Student: How can a small helical binder grip a Rieske domain-containing protein at a site made mostly of loops, where nonpolar side chains lie among exposed backbone and charged groups?

The target sequence is MAESGFEKVAETSELSPGEMKSVQLSQEELCLANVDGNFYAIENSCSHMGGPLASGELDGEQVECPLHGAIFNVVTGEVQNPPARDGVQAREVRISGNDILVGPPKP

The starting binder, a 91-residue minibinder, is GPNSYAYYIAFMIQVYEVLKGKPVDYKELKENAKVFIEYLEKGELDDKEDLEILKEHLKKLEKRLKGKNTIMVNFIKEIIAEIKAQLKKLQ

Modelled complex:
Amino acid sequence: MAESGFEKVAETSELSPGEMKSVQLSQEELCLANVDGNFYAIENSCSHMGGPLASGELDGEQVECPLHGAIFNVVTGEVQNPPARDGVQAREVRISGNDILVGPPKP
Amino acid sequence: GPNSYAYYIAFMIQVYEVLKGKPVDYKELKENAKVFIEYLEKGELDDKEDLEILKEHLKKLEKRLKGKNTIMVNFIKEIIAEIKAQLKKLQ
């Protein structure tokens, strides 16, 4: 059953630990990451120059943008190093059975 | 402009696929790199800060590729060297 304000974007079987993929939430493209069995979602567009974060590299909680190597925390969306100067929006994620649901922006 | 970076974005996505051990289309890789290099030759990327950021990123990627010797990795190393040579001309 879908939770209020949450939409299914993928199933847990689609994404192994250490993997990322691009998913669509209505009008947004998100980077969905599996960090040691926990799922997180941030905007897919790097704040530096729009590079696709899901196409980069995940190391622990850190995602590296492929364009110029900017790093973000996938749990919080916070910028971790240059050349990015601003974070990206993180969203709430919940698991329902095998469904990965994404909800509102995290505060 | 945005079109000049589109080919760099496409090239870098393919480089990261190779780093993850995934197959890439060699012809697309070559064409994306060729078009981006042509844009550099024409001065289409002229923001000095962006050029320096690009140089630093490429140095890091070369370091990661050191000691890896597949045909595709060697081809990527050659492309990176050519991009760096073009960037040096812009200084």
């Amino acid at each position: 059953m879908a939770e209020s304000g949450f939409e299914k974007v993928a199933e847990t079987s689609e994404l192994s630990p250490g993997e990322m993929k691009s998913v669509q939430l209505s009008q947004e493209e998100l980077c969905l990451a599996n960090v040691d069995g926990n799922f997180y979602a941030i905007e897919n567009s790097c704040s530096h120059m729009g590079g696709p974060l899901a196409s980069g590299e995940l190391d622990g909680e850190q995602v590296e943008c492929p364009l110029h190597g900017a790093i973000f925390n996938v749990v919080t969306g916070e910028v971790q190093n240059p050349p990015a100067r601003d974070g990206v929006q993180a969203r709430e994620v919940r698991i329902s059975g095998n469904d990965i649901l994404v909800g509102p922006p995290k505060p | 402009g945005p079109n000049s970076y589109a080919y760099y974005i496409a090239f870098m996505i393919q480089v990261y696929e190779v780093l993850k051990g995934k197959p890439v289309d060699y012809k697309e890789l070559k064409e994306n790199a060729k078009v981006f290099i042509e844009y550099l030759e024409k001065g289409e990327l002229d923001d000095k800060e962006d050029l320096e950021i690009l140089k630093e990123h490429l140095k890091k990627l070369e370091k990661r590729l050191k000691g890896k010797n597949t045909i595709m990795v060697n081809f990527i190393k050659e492309i990176i060297a050519e991009i760096k040579a073009q960037l040096k001309k812009l200084q």

Tutor: It has to cover the nonpolar surface while giving partners to any polar groups it takes away from water. All structures and binding effects here come from computer prediction, not laboratory measurement. Each trial is compared with the baseline, the best design so far.

Student: The first trial is Y16H+I53F. The binder's Y16, in helix 1, lies against target G56, E57 and P66 and hydrogen-bonds to E64. Its I53, in helix 3, rests on target H68 and P83. Do these substitutions weaken the predicted interaction?

Tutor: Yes, greatly, and no reliable binding pose emerges. Histidine may fall short of E64, or phenylalanine may crowd its neighbours; the trial cannot separate the two.

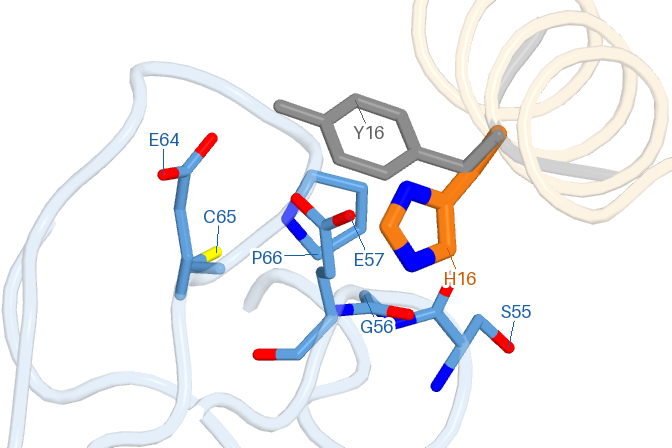
Y16H is overlaid on the baseline pose near target G56, E57, E64 and P66, with the old side chain gray, the new one orange and target residues blue. The close-ups each come from a single predicted structure, whose polar contacts are dashed; the text counts only contacts that most of the models share.

Student: Binder K20, in helix 1, hydrogen-bonds to the backbone of target G56. After K20S, is the binder predicted to attach better?

Tutor: No, far less well, with no trustworthy pose. Serine is probably too short to make that bond.

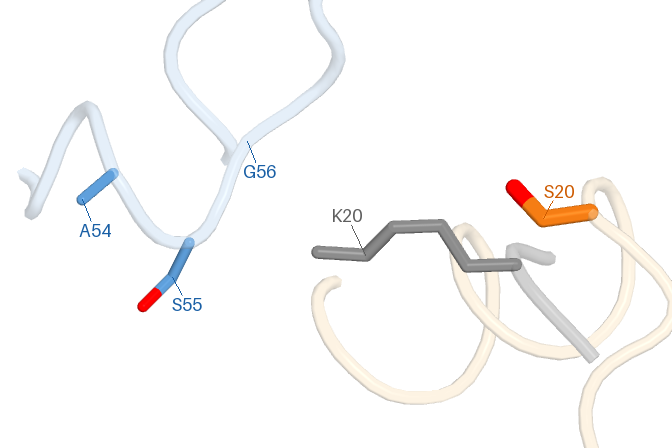
K20S is shown beside target A54, S55 and G56.

Student: Binder Y5, in helix 1, touches target M49 and H68, while binder R64, in helix 3, forms salt bridges with target E57 and E64. Should Y5F+R64N bind worse than the baseline?

Tutor: Yes, much worse in the model, which cannot place it confidently. Tyrosine's hydroxyl and arginine's charge disappear together, so either loss could be responsible.

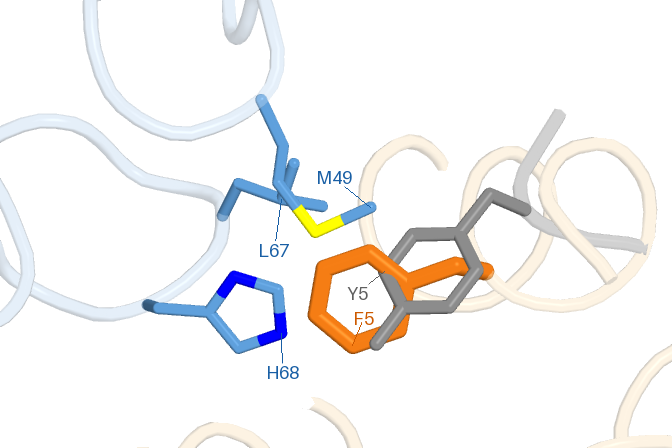
Y5F is overlaid on the baseline pose near target M49, L67 and H68.

Student: Y5L+M12E changes that tyrosine and binder M12, which sits in helix 1 against target P66. Is predicted binding diminished?

Tutor: Yes, sharply, and the pose is uncertain. Burying a carboxylate against proline could be costly, but so could losing the aromatic ring.

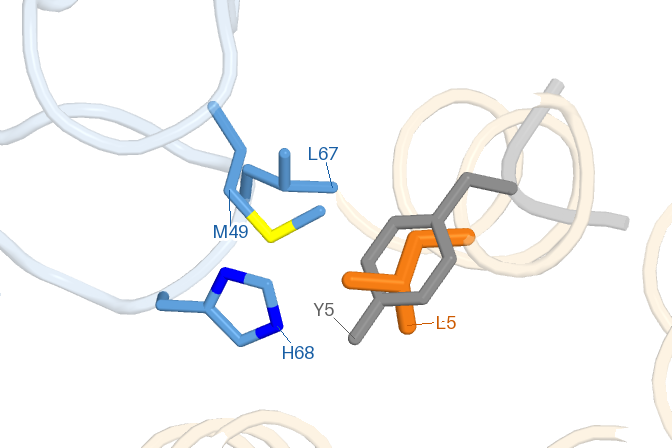
Y5L is overlaid on the baseline pose beside target M49, L67 and H68.

Student: Would Y16V alone, replacing the binder tyrosine that covers target P66 and bonds to E64, improve our design?

Tutor: No, it is a large predicted setback, without a dependable pose. This implicates position 16 directly: valine presumably lacks both the ring's coverage and the hydroxyl's bond.

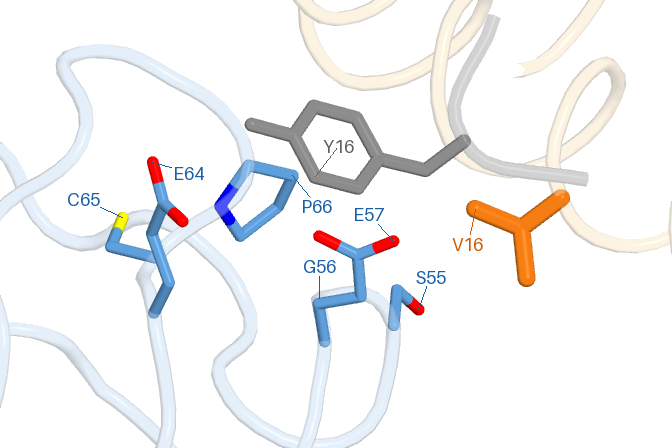
Y16V is shown with target G56, E57, E64 and P66.

Student: Y5K+R64V replaces the binder's tyrosine on target M49 and H68 and its arginine between the target glutamates. Does that weaken the interaction?

Tutor: Yes, severely by prediction, leaving no convincing pose. Lysine may suit the methionine poorly, and valine cannot form salt bridges, but their effects are entangled.

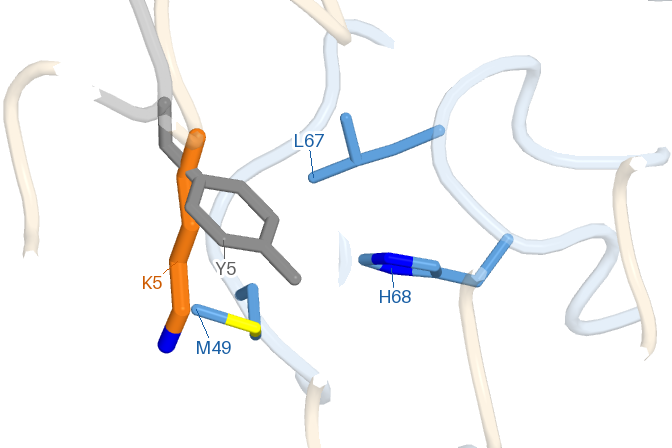
Y5K is overlaid on the baseline pose near target M49, L67 and H68.

Student: K20S+L54F removes the binder lysine that bonds to target G56 and enlarges L54, in helix 3, which only grazes target H68. Does this binder attach better?

Tutor: No, it is predicted to attach about as before, so the baseline stays. Binder S20 has no lasting contact, but F54 settles on target H68 and M12 gains target L67. Since K20S alone fares so badly, the phenylalanine appears to compensate, perhaps through that added packing.

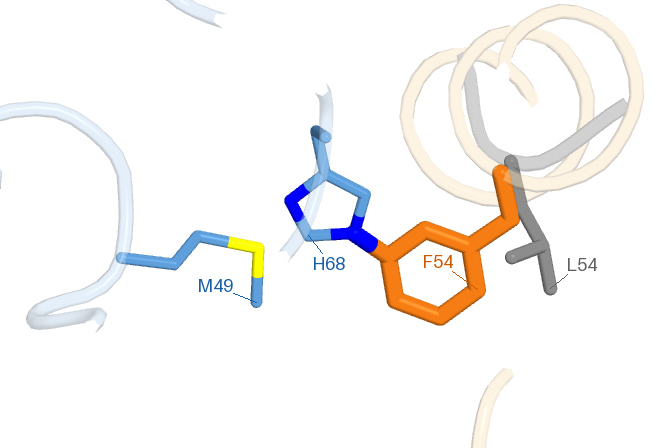
L54F is shown beside target M49 and H68.

Student: L54A instead shrinks that leucine at the fringe of target H68. Should it bind worse than the baseline?

Tutor: No, it should bind better, and it becomes the new baseline. Alanine still only brushes H68; binder D50 gains target M49, while binder I9 loses target P52. Alanine favors helices, which might help, but with phenylalanine also tolerated, the contacts offer no simple size rule.

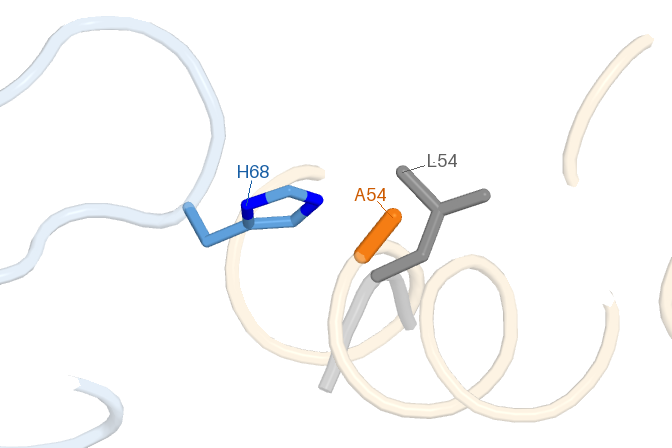
L54A is shown next to target H68.

Student: In this baseline, binder Y8, in helix 1, hydrogen-bonds to the backbone of target L67. Is binding diminished by Y8F?

Tutor: Yes, the predicted loss is large, and no reliable pose remains. Only the hydroxyl is removed, which suggests that its bond to the backbone matters.

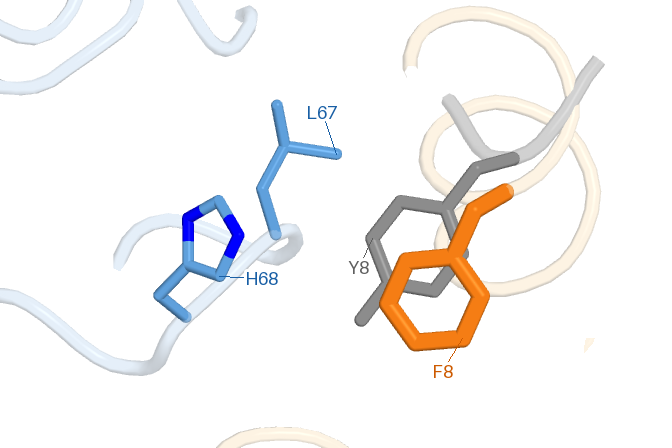
Y8F is overlaid on the baseline pose near target L67 and H68.

Student: Binder H57, in helix 3, hydrogen-bonds to the backbone of target P66 and nestles against L67, H68 and G69. Would switching to H57R be an improvement?

Tutor: No, the model gives a major setback and a doubtful pose. Arginine can donate hydrogen bonds too, but its long, charged chain probably fits badly where a compact ring sits.

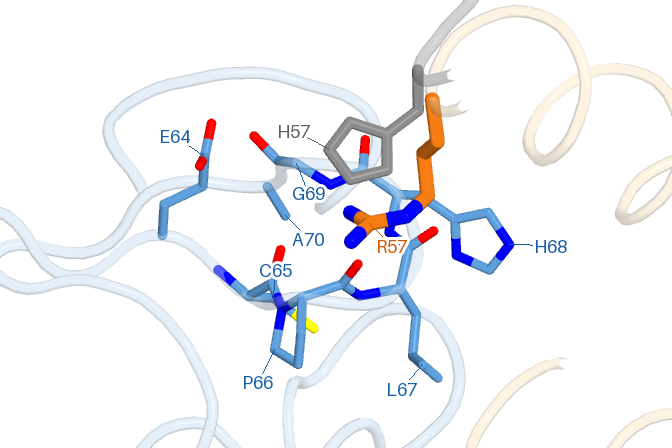
H57R is overlaid on the baseline pose along target P66, L67, H68 and G69.

Student: Binder I9, in helix 1, touches target L67, and binder D47, in a loop, hardly reaches target M49. Does I9V+D47H weaken the interaction?

Tutor: No, the predicted interaction tightens, and both substitutions enter the baseline. V9 keeps L67, and H47 now lies against M49. A ring may suit methionine better than a carboxylate does, though neither substitution can be credited alone.

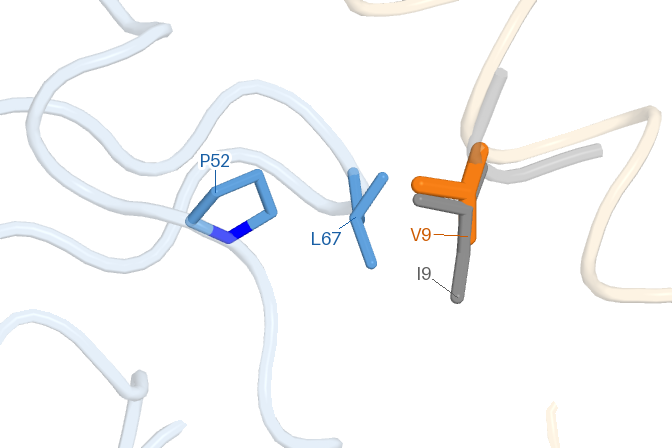
I9V is shown with target P52 and L67.

Student: Binder Y16 now packs against target G56, E57, E64 and P66, still hydrogen-bonding to E64. After Y16W, does the binder attach better?

Tutor: No, it is expected to attach far less well, with no credible pose. Tryptophan is bulkier and lacks the hydroxyl. Together with valine, this suggests that the site needs tyrosine's particular shape and donor.

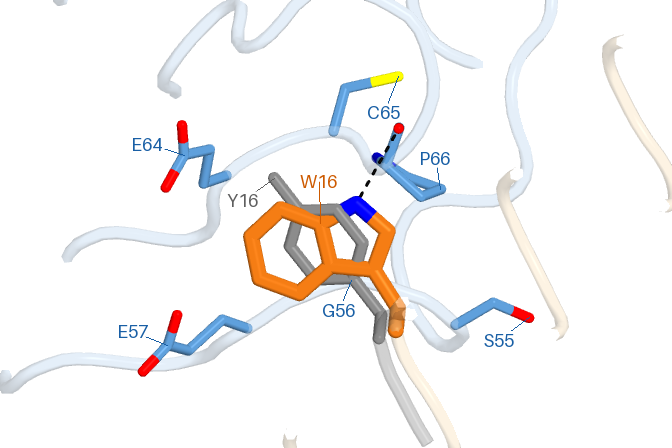
Y16W is shown among target G56, E57, E64 and P66.

Student: R64H alone replaces the binder arginine paired with target E57 and E64. Should it bind worse than the baseline?

Tutor: Yes, far worse by prediction, and its placement is unresolved. Histidine is shorter and mostly neutral, so it probably cannot bridge the glutamates.

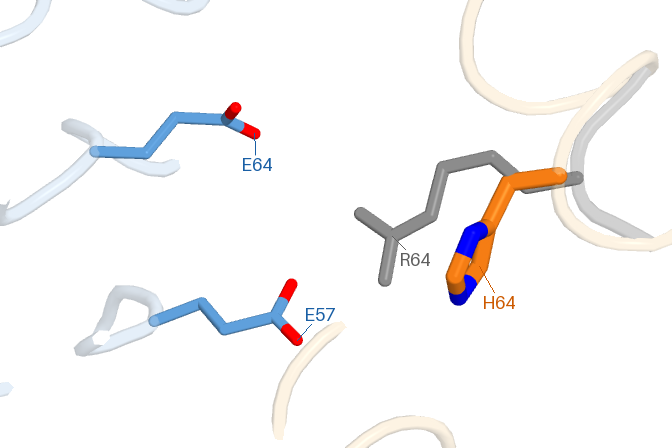
R64H is shown facing target E57 and E64.

Student: K20L+R64M puts nonpolar chains in place of the binder's lysine at target G56 and its arginine at the glutamates. Is binding diminished?

Tutor: Yes, heavily in the model, with no settled pose. Neither replacement can reproduce those polar bonds, although their shares of the loss are unknown.

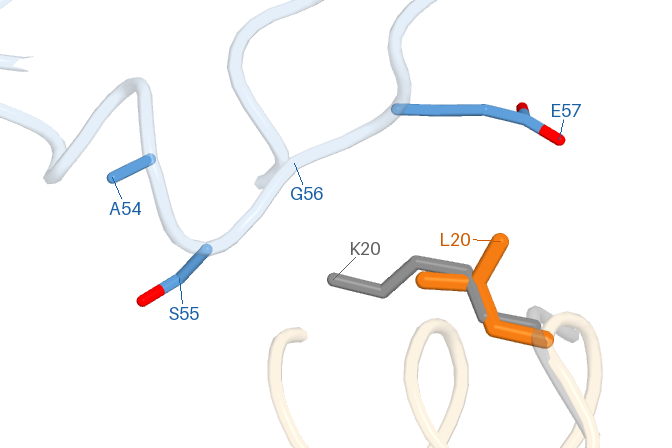
K20L is overlaid on the baseline pose near target S55, G56 and E57.

Student: Binder I13, in helix 1, rests on target P52 and S55. Would I13M improve the design?

Tutor: No, it is a predicted setback. Methionine touches the same residues, but binder Y16 loses its packing against target E64. The more flexible chain may seat the helix less precisely.

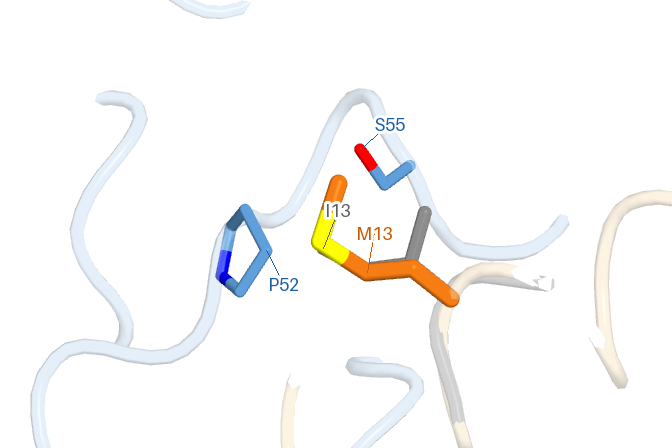
I13M is shown against target P52 and S55.

Student: Binder T70, in helix 4, has no consistent contact with the target. Does T70K weaken the interaction?

Tutor: No, it tightens in the prediction and joins the baseline. K70 makes no lasting contact either. Elsewhere, binder Y5 gains a hydrogen bond to target M49's backbone, V9 gains target P52 and M12 gains target P66, while H47 leaves M49. The effect seems indirect, perhaps through helix stability or attraction to an acidic target.

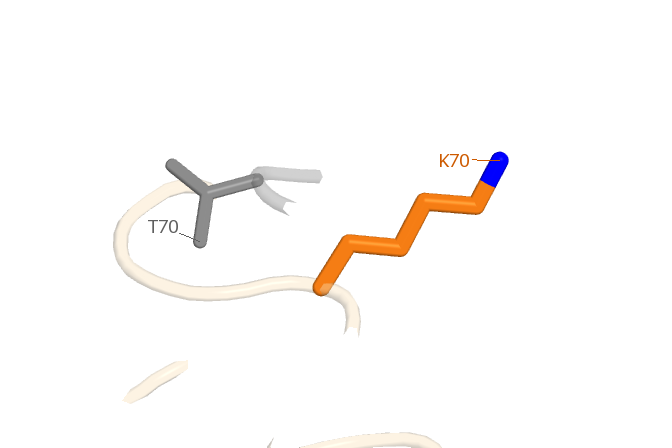
T70K is shown with the old binder overlaid on the new pose and no target residue near enough to draw.

Student: Binder E49, in helix 3, forms a salt bridge with target R85. After E49V, does the binder attach better?

Tutor: No, it is predicted to attach less well. Valine has no stable contact, and binder R64 also loses its bridge to target E64. The charge pair at R85 may help hold helix 3 in position.

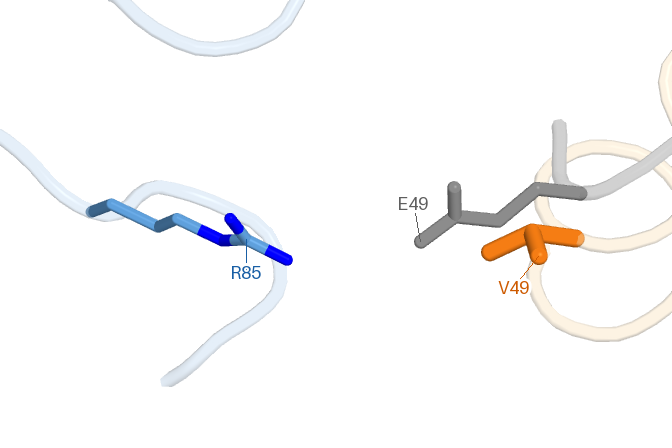
E49V is shown near target R85.

Student: Which design is best overall, and what does this target want?

Tutor: The best carries I9V+D47H+L54A+T70K. It is predicted to bind far better than the start, with a confidently modelled interface.

Its sequence is GPNSYAYYVAFMIQVYEVLKGKPVDYKELKENAKVFIEYLEKGELDHKEDLEIAKEHLKKLEKRLKGKNKIMVNFIKEIIAEIKAQLKKLQ

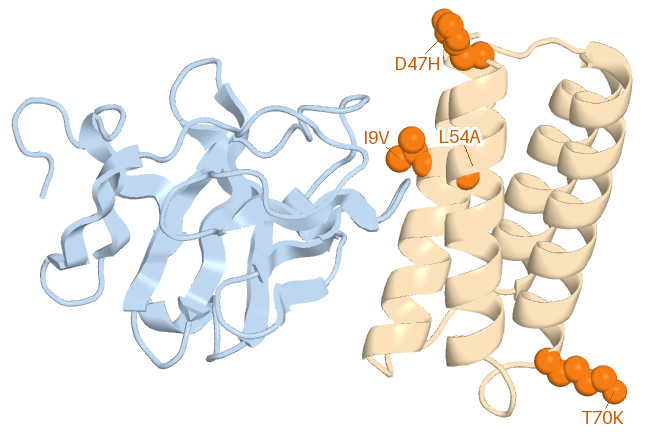
The final complex has the target in pale blue, the binder in pale orange and the substituted side chains as orange spheres.

Tutor: The predictions favor precise polar contacts around a nonpolar centre. On the binder, they favor tyrosine at 8 for target L67's backbone, tyrosine at 16 for target E64, and histidine at 57 for target P66's backbone. Binder R64 should face target E57 and E64, and binder E49 should face target R85. Binder K20's bond to target G56 appears useful, though packing elsewhere can offset its loss.

Binder V9, M12 and I13 cover target P52, P66 and L67, with isoleucine preferred over methionine at 13. Binder Y5 lies on target M49 and I53 on H68 and P83, but the needs of positions 5, 12 and 53 remain uncertain because they change only in combinations.

The models argue against removing the hydroxyls at 8 and 16, enlarging 16 or 57, or neutralizing the salt bridges. Their gains come from a modest trim at 9 paired with a loop change, and from positions at or beyond the interface's edge.